Mutating an antibody Fv against the N-acetyltransferase SERP0741

The target, SERP0741, an uncharacterized N-acetyltransferase from Staphylococcus epidermidis: MGEVKHLQINYKTDELFADFREFGNKNLYMIEELKGQMIDASSDSPFYGIFVGNKLVARMALLDKGEVEETYFPNSNYYILLWKLEVLDTYQRRGYAKQLLNFAKENKKPIKAIARNNSKAFFLTQGFKDVATKNPEGHDILIWNP

The starting Fv: VH: QVQLQESGPGLVKPSETLSLTCTVSGFSISNYFWHWVRQAPGKGLEWLGVINGKGQTYYNTPFTSRLTISVDTSKNQFSLKLSSVTAADTAVYYCARQSQFAIRHWGQGTLVTVSS VL: EIVLTQSPDFQSVTPKEKVTITCRASQSAGTNLHWYQQKPDQSPKLLIKHINFLLSGIPSRFSGSGSGTDFTLTINSLEAEDAATYYCQQNIGYPLTFGQGTKLEIK

The site includes the target's stretch from Gln37 to Tyr48, with acidic Asp40 and Asp44, a strand and loop from Leu62 to Val68, a loop bearing Tyr78, and a helix presenting Phe103, Glu106 and Asn107. Binder residues are marked VH or VL, and unmarked residues are the target's. Numbering is sequential along each chain. All structures and binding effects here are computed, not measured, and may be mistaken.

Each step is made on and compared with the current lead, initially the starting Fv. Only improvements carry forward.

Q: VL Thr31 rests against Phe103 and Glu106. Say whether VL T31I raises predicted binding.

A: It does, and this variant becomes the current lead. Isoleucine keeps both contacts and adds Asn107, so a larger nonpolar side chain probably covers the helix better.

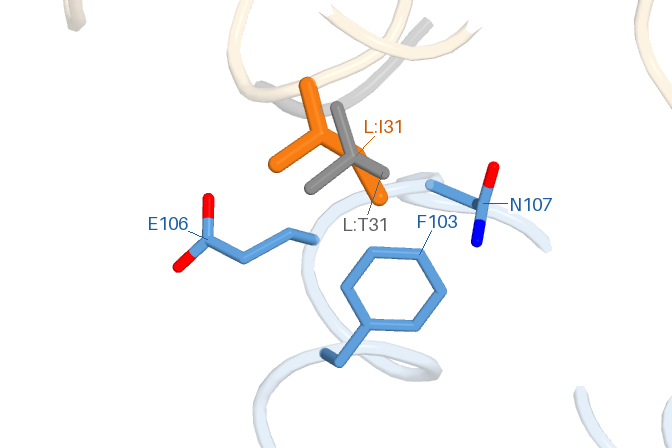
VL T31I, with the old side chain gray, the new one orange, and target Phe103, Glu106 and Asn107 blue. These views use one predicted model apiece and draw its polar contacts as dashes; only those that persist from model to model count as bonds in the text.

Q: VH Gln98 hydrogen-bonds to Tyr78. Is predicted binding preserved, improved, or reduced following VH Q98E?

A: Preserved, so the lead stays. Glutamate loses that bond and sits near the like-charged Asp64, but rearranged contacts elsewhere may compensate.

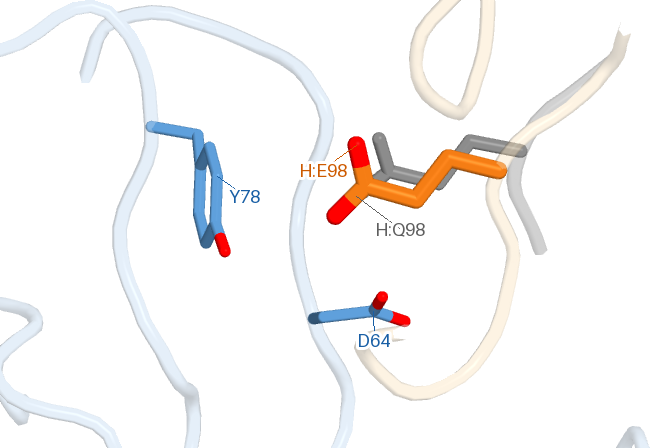
VH Q98E beside target Asp64 and Tyr78.

Q: VH Arg104 forms a salt bridge with Asp40, and VL Asn32 hydrogen-bonds to Asn107. Could VH R104E with VL N32S give a tighter hold on the target?

A: No, the modelled hold stays similar. Serine still bonds to Asn107, while glutamate gives up the bridge and lies near Asp44. The contacts leave it unclear why this charge reversal is tolerated.

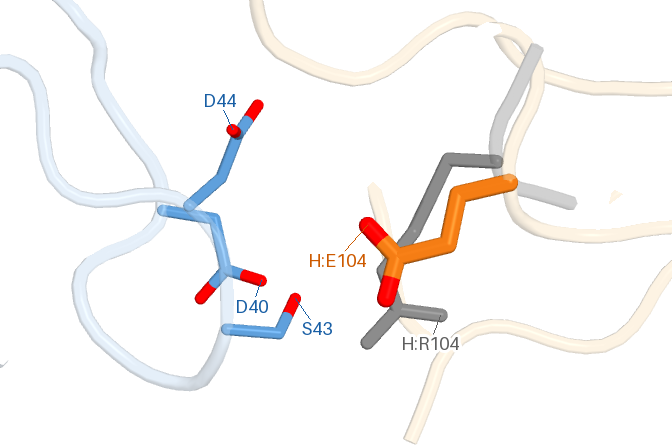
VH R104E with target Asp40, Ser43 and Asp44.

Q: VL Phe53 lies against Lys5, His6, Tyr48 and Phe103. Say whether VL F53W raises binding.

A: It doesn't; predicted binding is flat. Tryptophan retains only His6, and new contacts from VL His50 to that same residue may offset the loss.

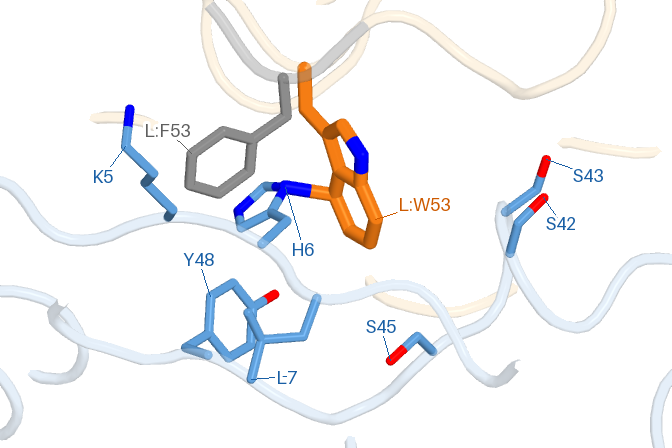
VL F53W with target Lys5, His6 and Tyr48.

Q: VH Thr57 grazes Asn77, and VL Tyr94 grazes Asn77 and Tyr78. Is binding preserved, improved, or reduced following VH T57S with VL Y94F?

A: Improved, in the prediction, and both mutations join the current lead. Serine makes no lasting contact, while phenylalanine settles against Tyr78. Losing the hydroxyl may ease ring packing, though neither mutation is tested alone.

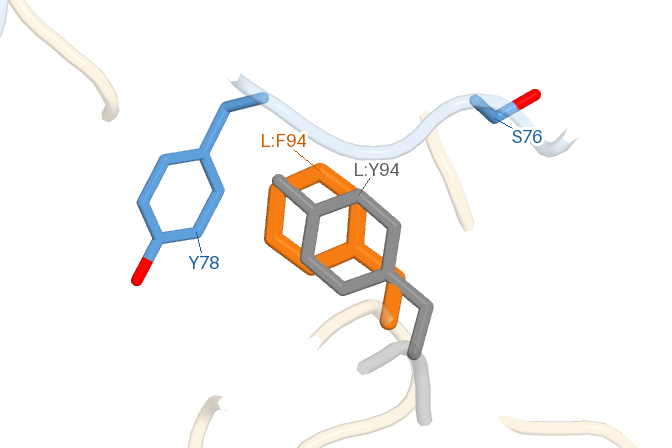
VL Y94F near target Ser76 and Tyr78, with the old binder laid onto the new pose.

Q: VL Leu55 only brushes Ser43. Could VL L55S tighten the hold?

A: No, the computed hold is much the same. Serine meets Ser43 just as lightly, suggesting that this side chain contributes little.

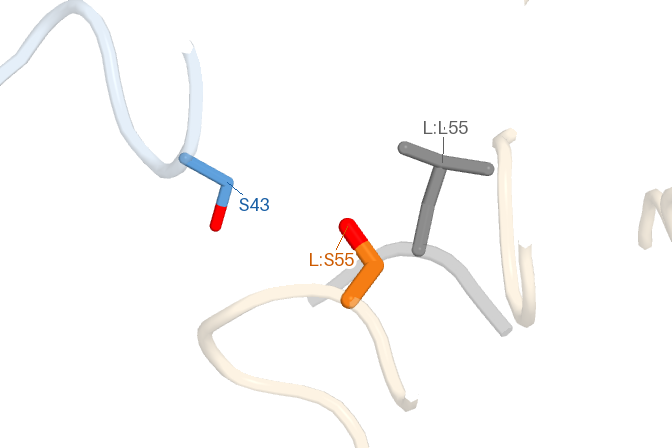
VL L55S beside target Ser43.

Q: VH Gln100 sits against Asp44 and Pro46 and hydrogen-bonds to the backbone of Leu62 and Asp64. Say whether VH Q100L raises binding.

A: It doesn't; it probably lowers predicted binding. Leucine contacts Gln37, Asp44, Ser45 and Pro46, but its side chain cannot hydrogen-bond, and packing seems an incomplete substitute.

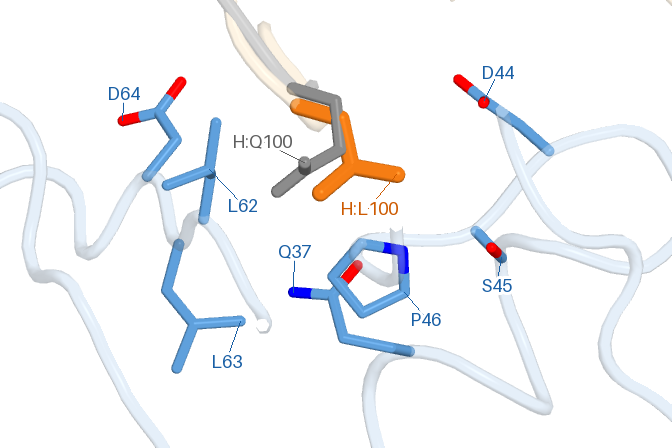
VH Q100L among target Asp44, Pro46, Leu62 and Asp64.

Q: The current lead keeps VH Gln100 and its bonds to Leu62 and Asp64. Is binding preserved, improved, or reduced following VH Q100K?

A: Greatly reduced, by prediction. The modelled placement is too uncertain to read contacts from. Despite the acids nearby, lysine presumably cannot replace an amide that both donates and accepts hydrogen bonds.

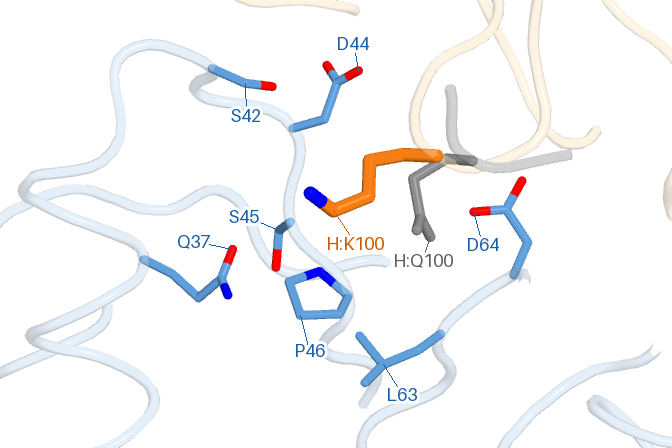
VH Q100K with target Asp44, Pro46 and Asp64.

Q: VL Asn91 hydrogen-bonds to Tyr78 through its side chain, and to Tyr78 and Lys109 through its backbone. Could VL N91I give a tighter hold?

A: No, the expected hold stays similar. Isoleucine keeps the backbone bond to Lys109 and leans on Tyr78, apparently an even trade of polar for nonpolar contact.

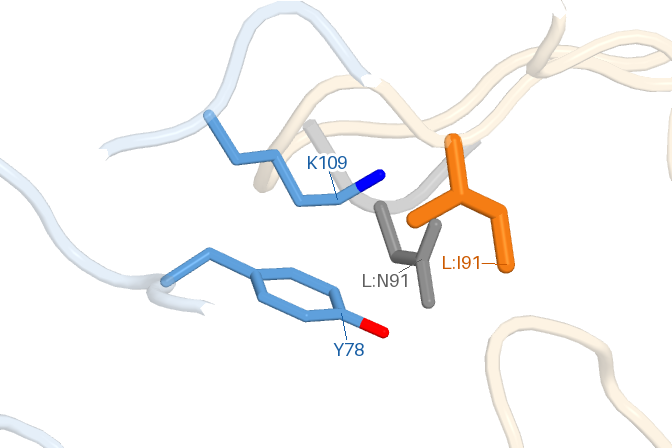
VL N91I with target Tyr78 and Lys109.

Q: VH Phe33 covers Gly66, Glu67, Val68 and Tyr78, while VL Ala29 has no consistent target contact. Say whether VH F33L with VL A29V raises binding.

A: It doesn't; the pair lowers predicted binding. Leucine reaches only Gly66 and Tyr78, valine gains no stable contact, and the Fv shifts on the target. This step alone cannot assign the loss to either mutation.

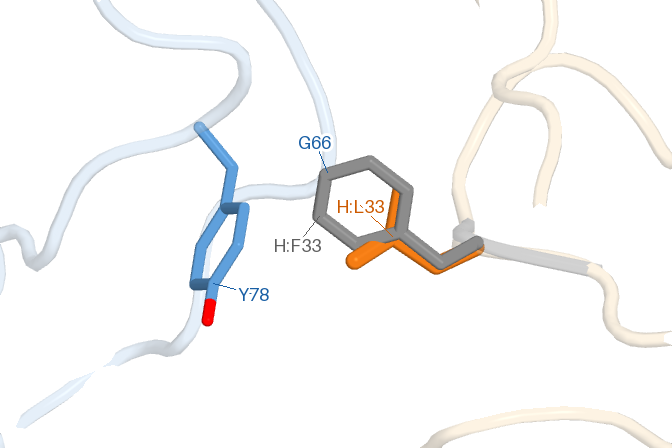
VH F33L near target Gly66 and Tyr78, with the old binder laid onto the new pose.

Q: VH Gln100 reaches the backbone of Leu62 and Asp64. Is binding preserved, improved, or reduced following VH Q100N?

A: Predicted binding is sharply reduced. The pose moves, and the asparagine side chain bonds to Asp44 and Ser45 instead, leaving its own backbone to bond with Asp64. One methylene shorter, it likely cannot reach Leu62. Together with leucine and lysine, this suggests that both the amide and its reach matter.

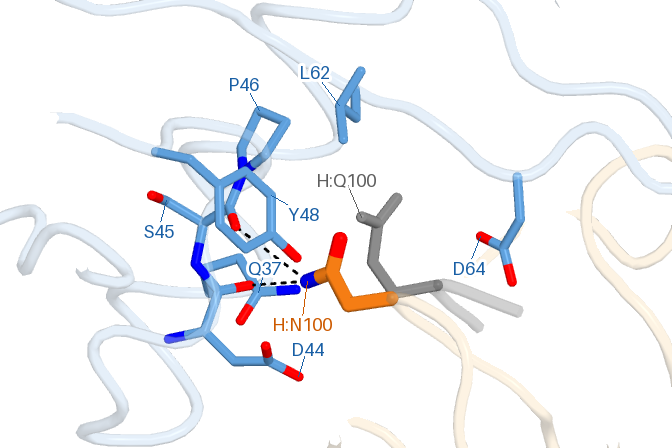
VH Q100N among target Asp44, Ser45, Leu62 and Asp64.

Q: VH Tyr32 hydrogen-bonds to the backbone of Gln37. Could VH Y32H strengthen the hold?

A: No, the modelled hold hardly changes. Histidine only skims Gln37, Lys65 and Gly66. The lost bond may be minor, or balanced by one gained between VH Gln98 and Tyr78.

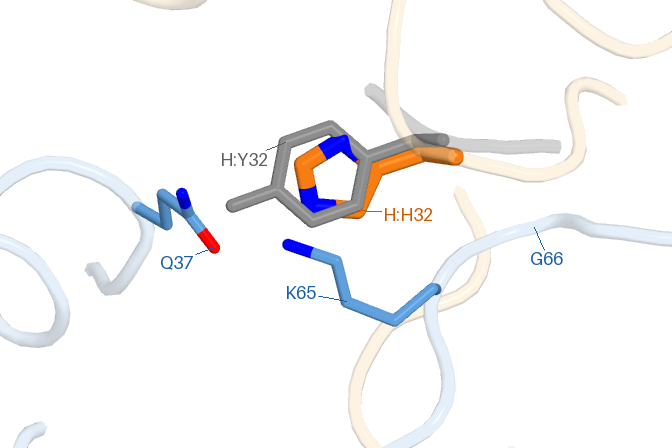
VH Y32H with target Gln37, Lys65 and Gly66.

Q: VH Arg97 also hydrogen-bonds to the backbone of Gln37. Say whether VH R97N raises binding.

A: It doesn't; computed binding falls. Asparagine loses the bond and just grazes Ile39. Arginine's length, and perhaps its charge, may suit this acidic region better.

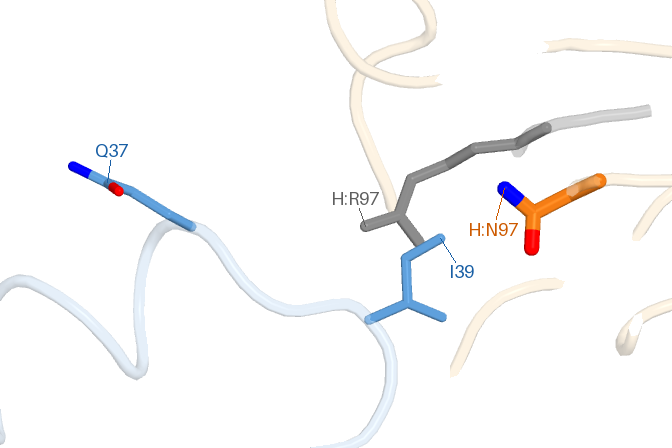
VH R97N beside target Gln37 and Ile39.

Q: VH Phe33 still spans Gly66, Glu67, Val68 and Tyr78. Is binding preserved, improved, or reduced following VH F33L alone?

A: Improved, according to the prediction, and the mutation enters the current lead. Leucine touches just Gly66 and Tyr78, but neighbouring VH Tyr32 now lies against Asp64 and Lys65, bonding backbone to backbone with the latter. The smaller side chain may let the loops sit closer. The earlier loss therefore points to VL A29V, at least in that combination.

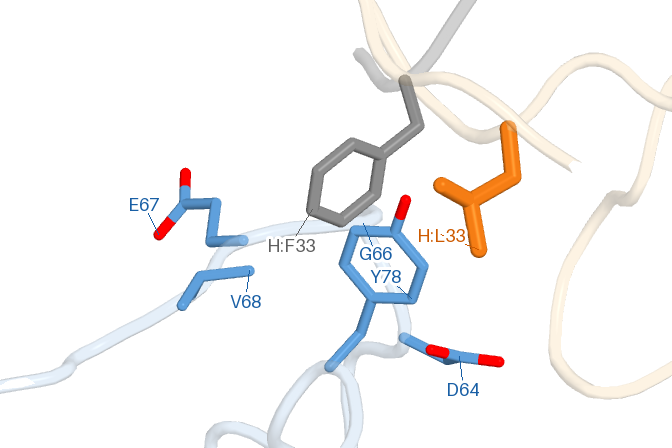
VH F33L with target Asp64, Gly66, Glu67, Val68 and Tyr78.

Q: VH Tyr58 hydrogen-bonds to the backbone of Ser76 and rests on Tyr78. Could VH Y58N give a tighter hold?

A: No, a looser hold is predicted. Asparagine scarcely reaches Asn77, and VH Tyr32 loses its new contacts. The long aromatic side chain probably helps seat the Fv against this loop.

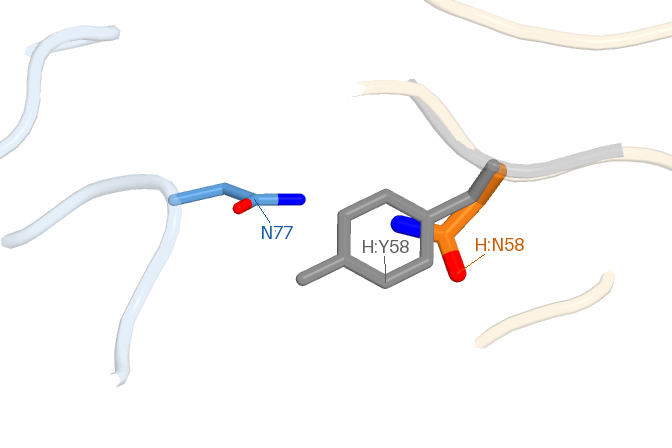
VH Y58N near target Asn77, with the old binder laid onto the new pose.

Q: VL Gly30 makes faint contact with Glu106 and Lys108. Say whether VL G30H raises binding.

A: It doesn't; predicted binding stays level. Histidine hydrogen-bonds to Glu106 and lies along Lys108, but losses elsewhere, including the bond from VH Tyr58 to Ser76, may cancel the gain.

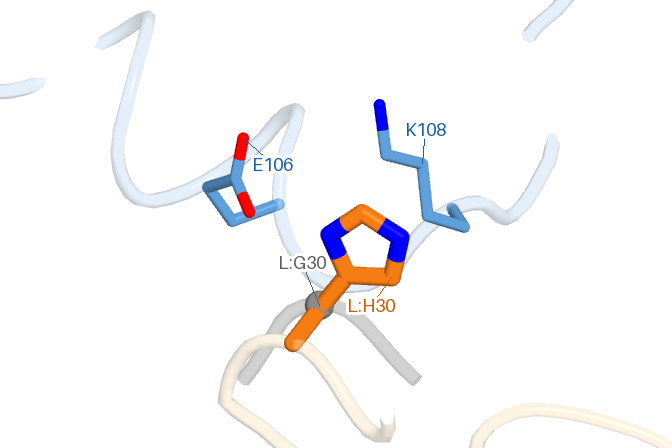
VL G30H beside target Glu106 and Lys108.

The best design carries VH F33L, VH T57S, VL T31I and VL Y94F, has a confidently modelled interface, and is predicted to bind far better than the start: VH: QVQLQESGPGLVKPSETLSLTCTVSGFSISNYLWHWVRQAPGKGLEWLGVINGKGQSYYNTPFTSRLTISVDTSKNQFSLKLSSVTAADTAVYYCARQSQFAIRHWGQGTLVTVSS VL: EIVLTQSPDFQSVTPKEKVTITCRASQSAGINLHWYQQKPDQSPKLLIKHINFLLSGIPSRFSGSGSGTDFTLTINSLEAEDAATYYCQQNIGFPLTFGQGTKLEIK

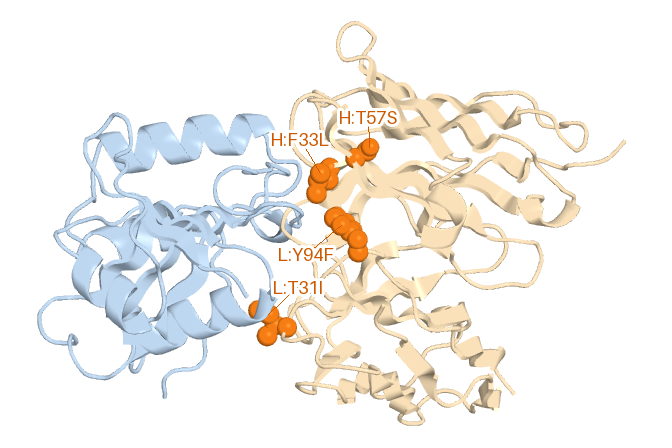
The final complex, with the target pale blue, the binder pale orange, and side chains that differ from the start as orange spheres.

Above all, the predictions favor VH Gln100, whose amide reaches the backbone of Leu62 and Asp64. Beside it, VH Ser99 bonds to Asp44 and VH Phe101 nestles among Leu62, Asp64, Ile80 and Asn107, though neither is varied here. They also favor the long, basic VH Arg97 near Gln37 and Ile39.

Around Tyr78, they favor a medium-sized aliphatic residue at VH 33, tyrosine at VH 58, and phenylalanine at VL 94, the last tested only with VH Ser57. Against the helix bearing Phe103, they prefer nonpolar isoleucine to threonine at VL 31.

They argue against lysine, asparagine and probably leucine at VH 100, against shortening VH Arg97 or VH Tyr58 to asparagine, and against pairing VL Val29 with VH Leu33. The mutations tried at VH 32, 98 and 104 and VL 30, 32, 53, 55 and 91 leave predicted binding about level, even where they add contacts.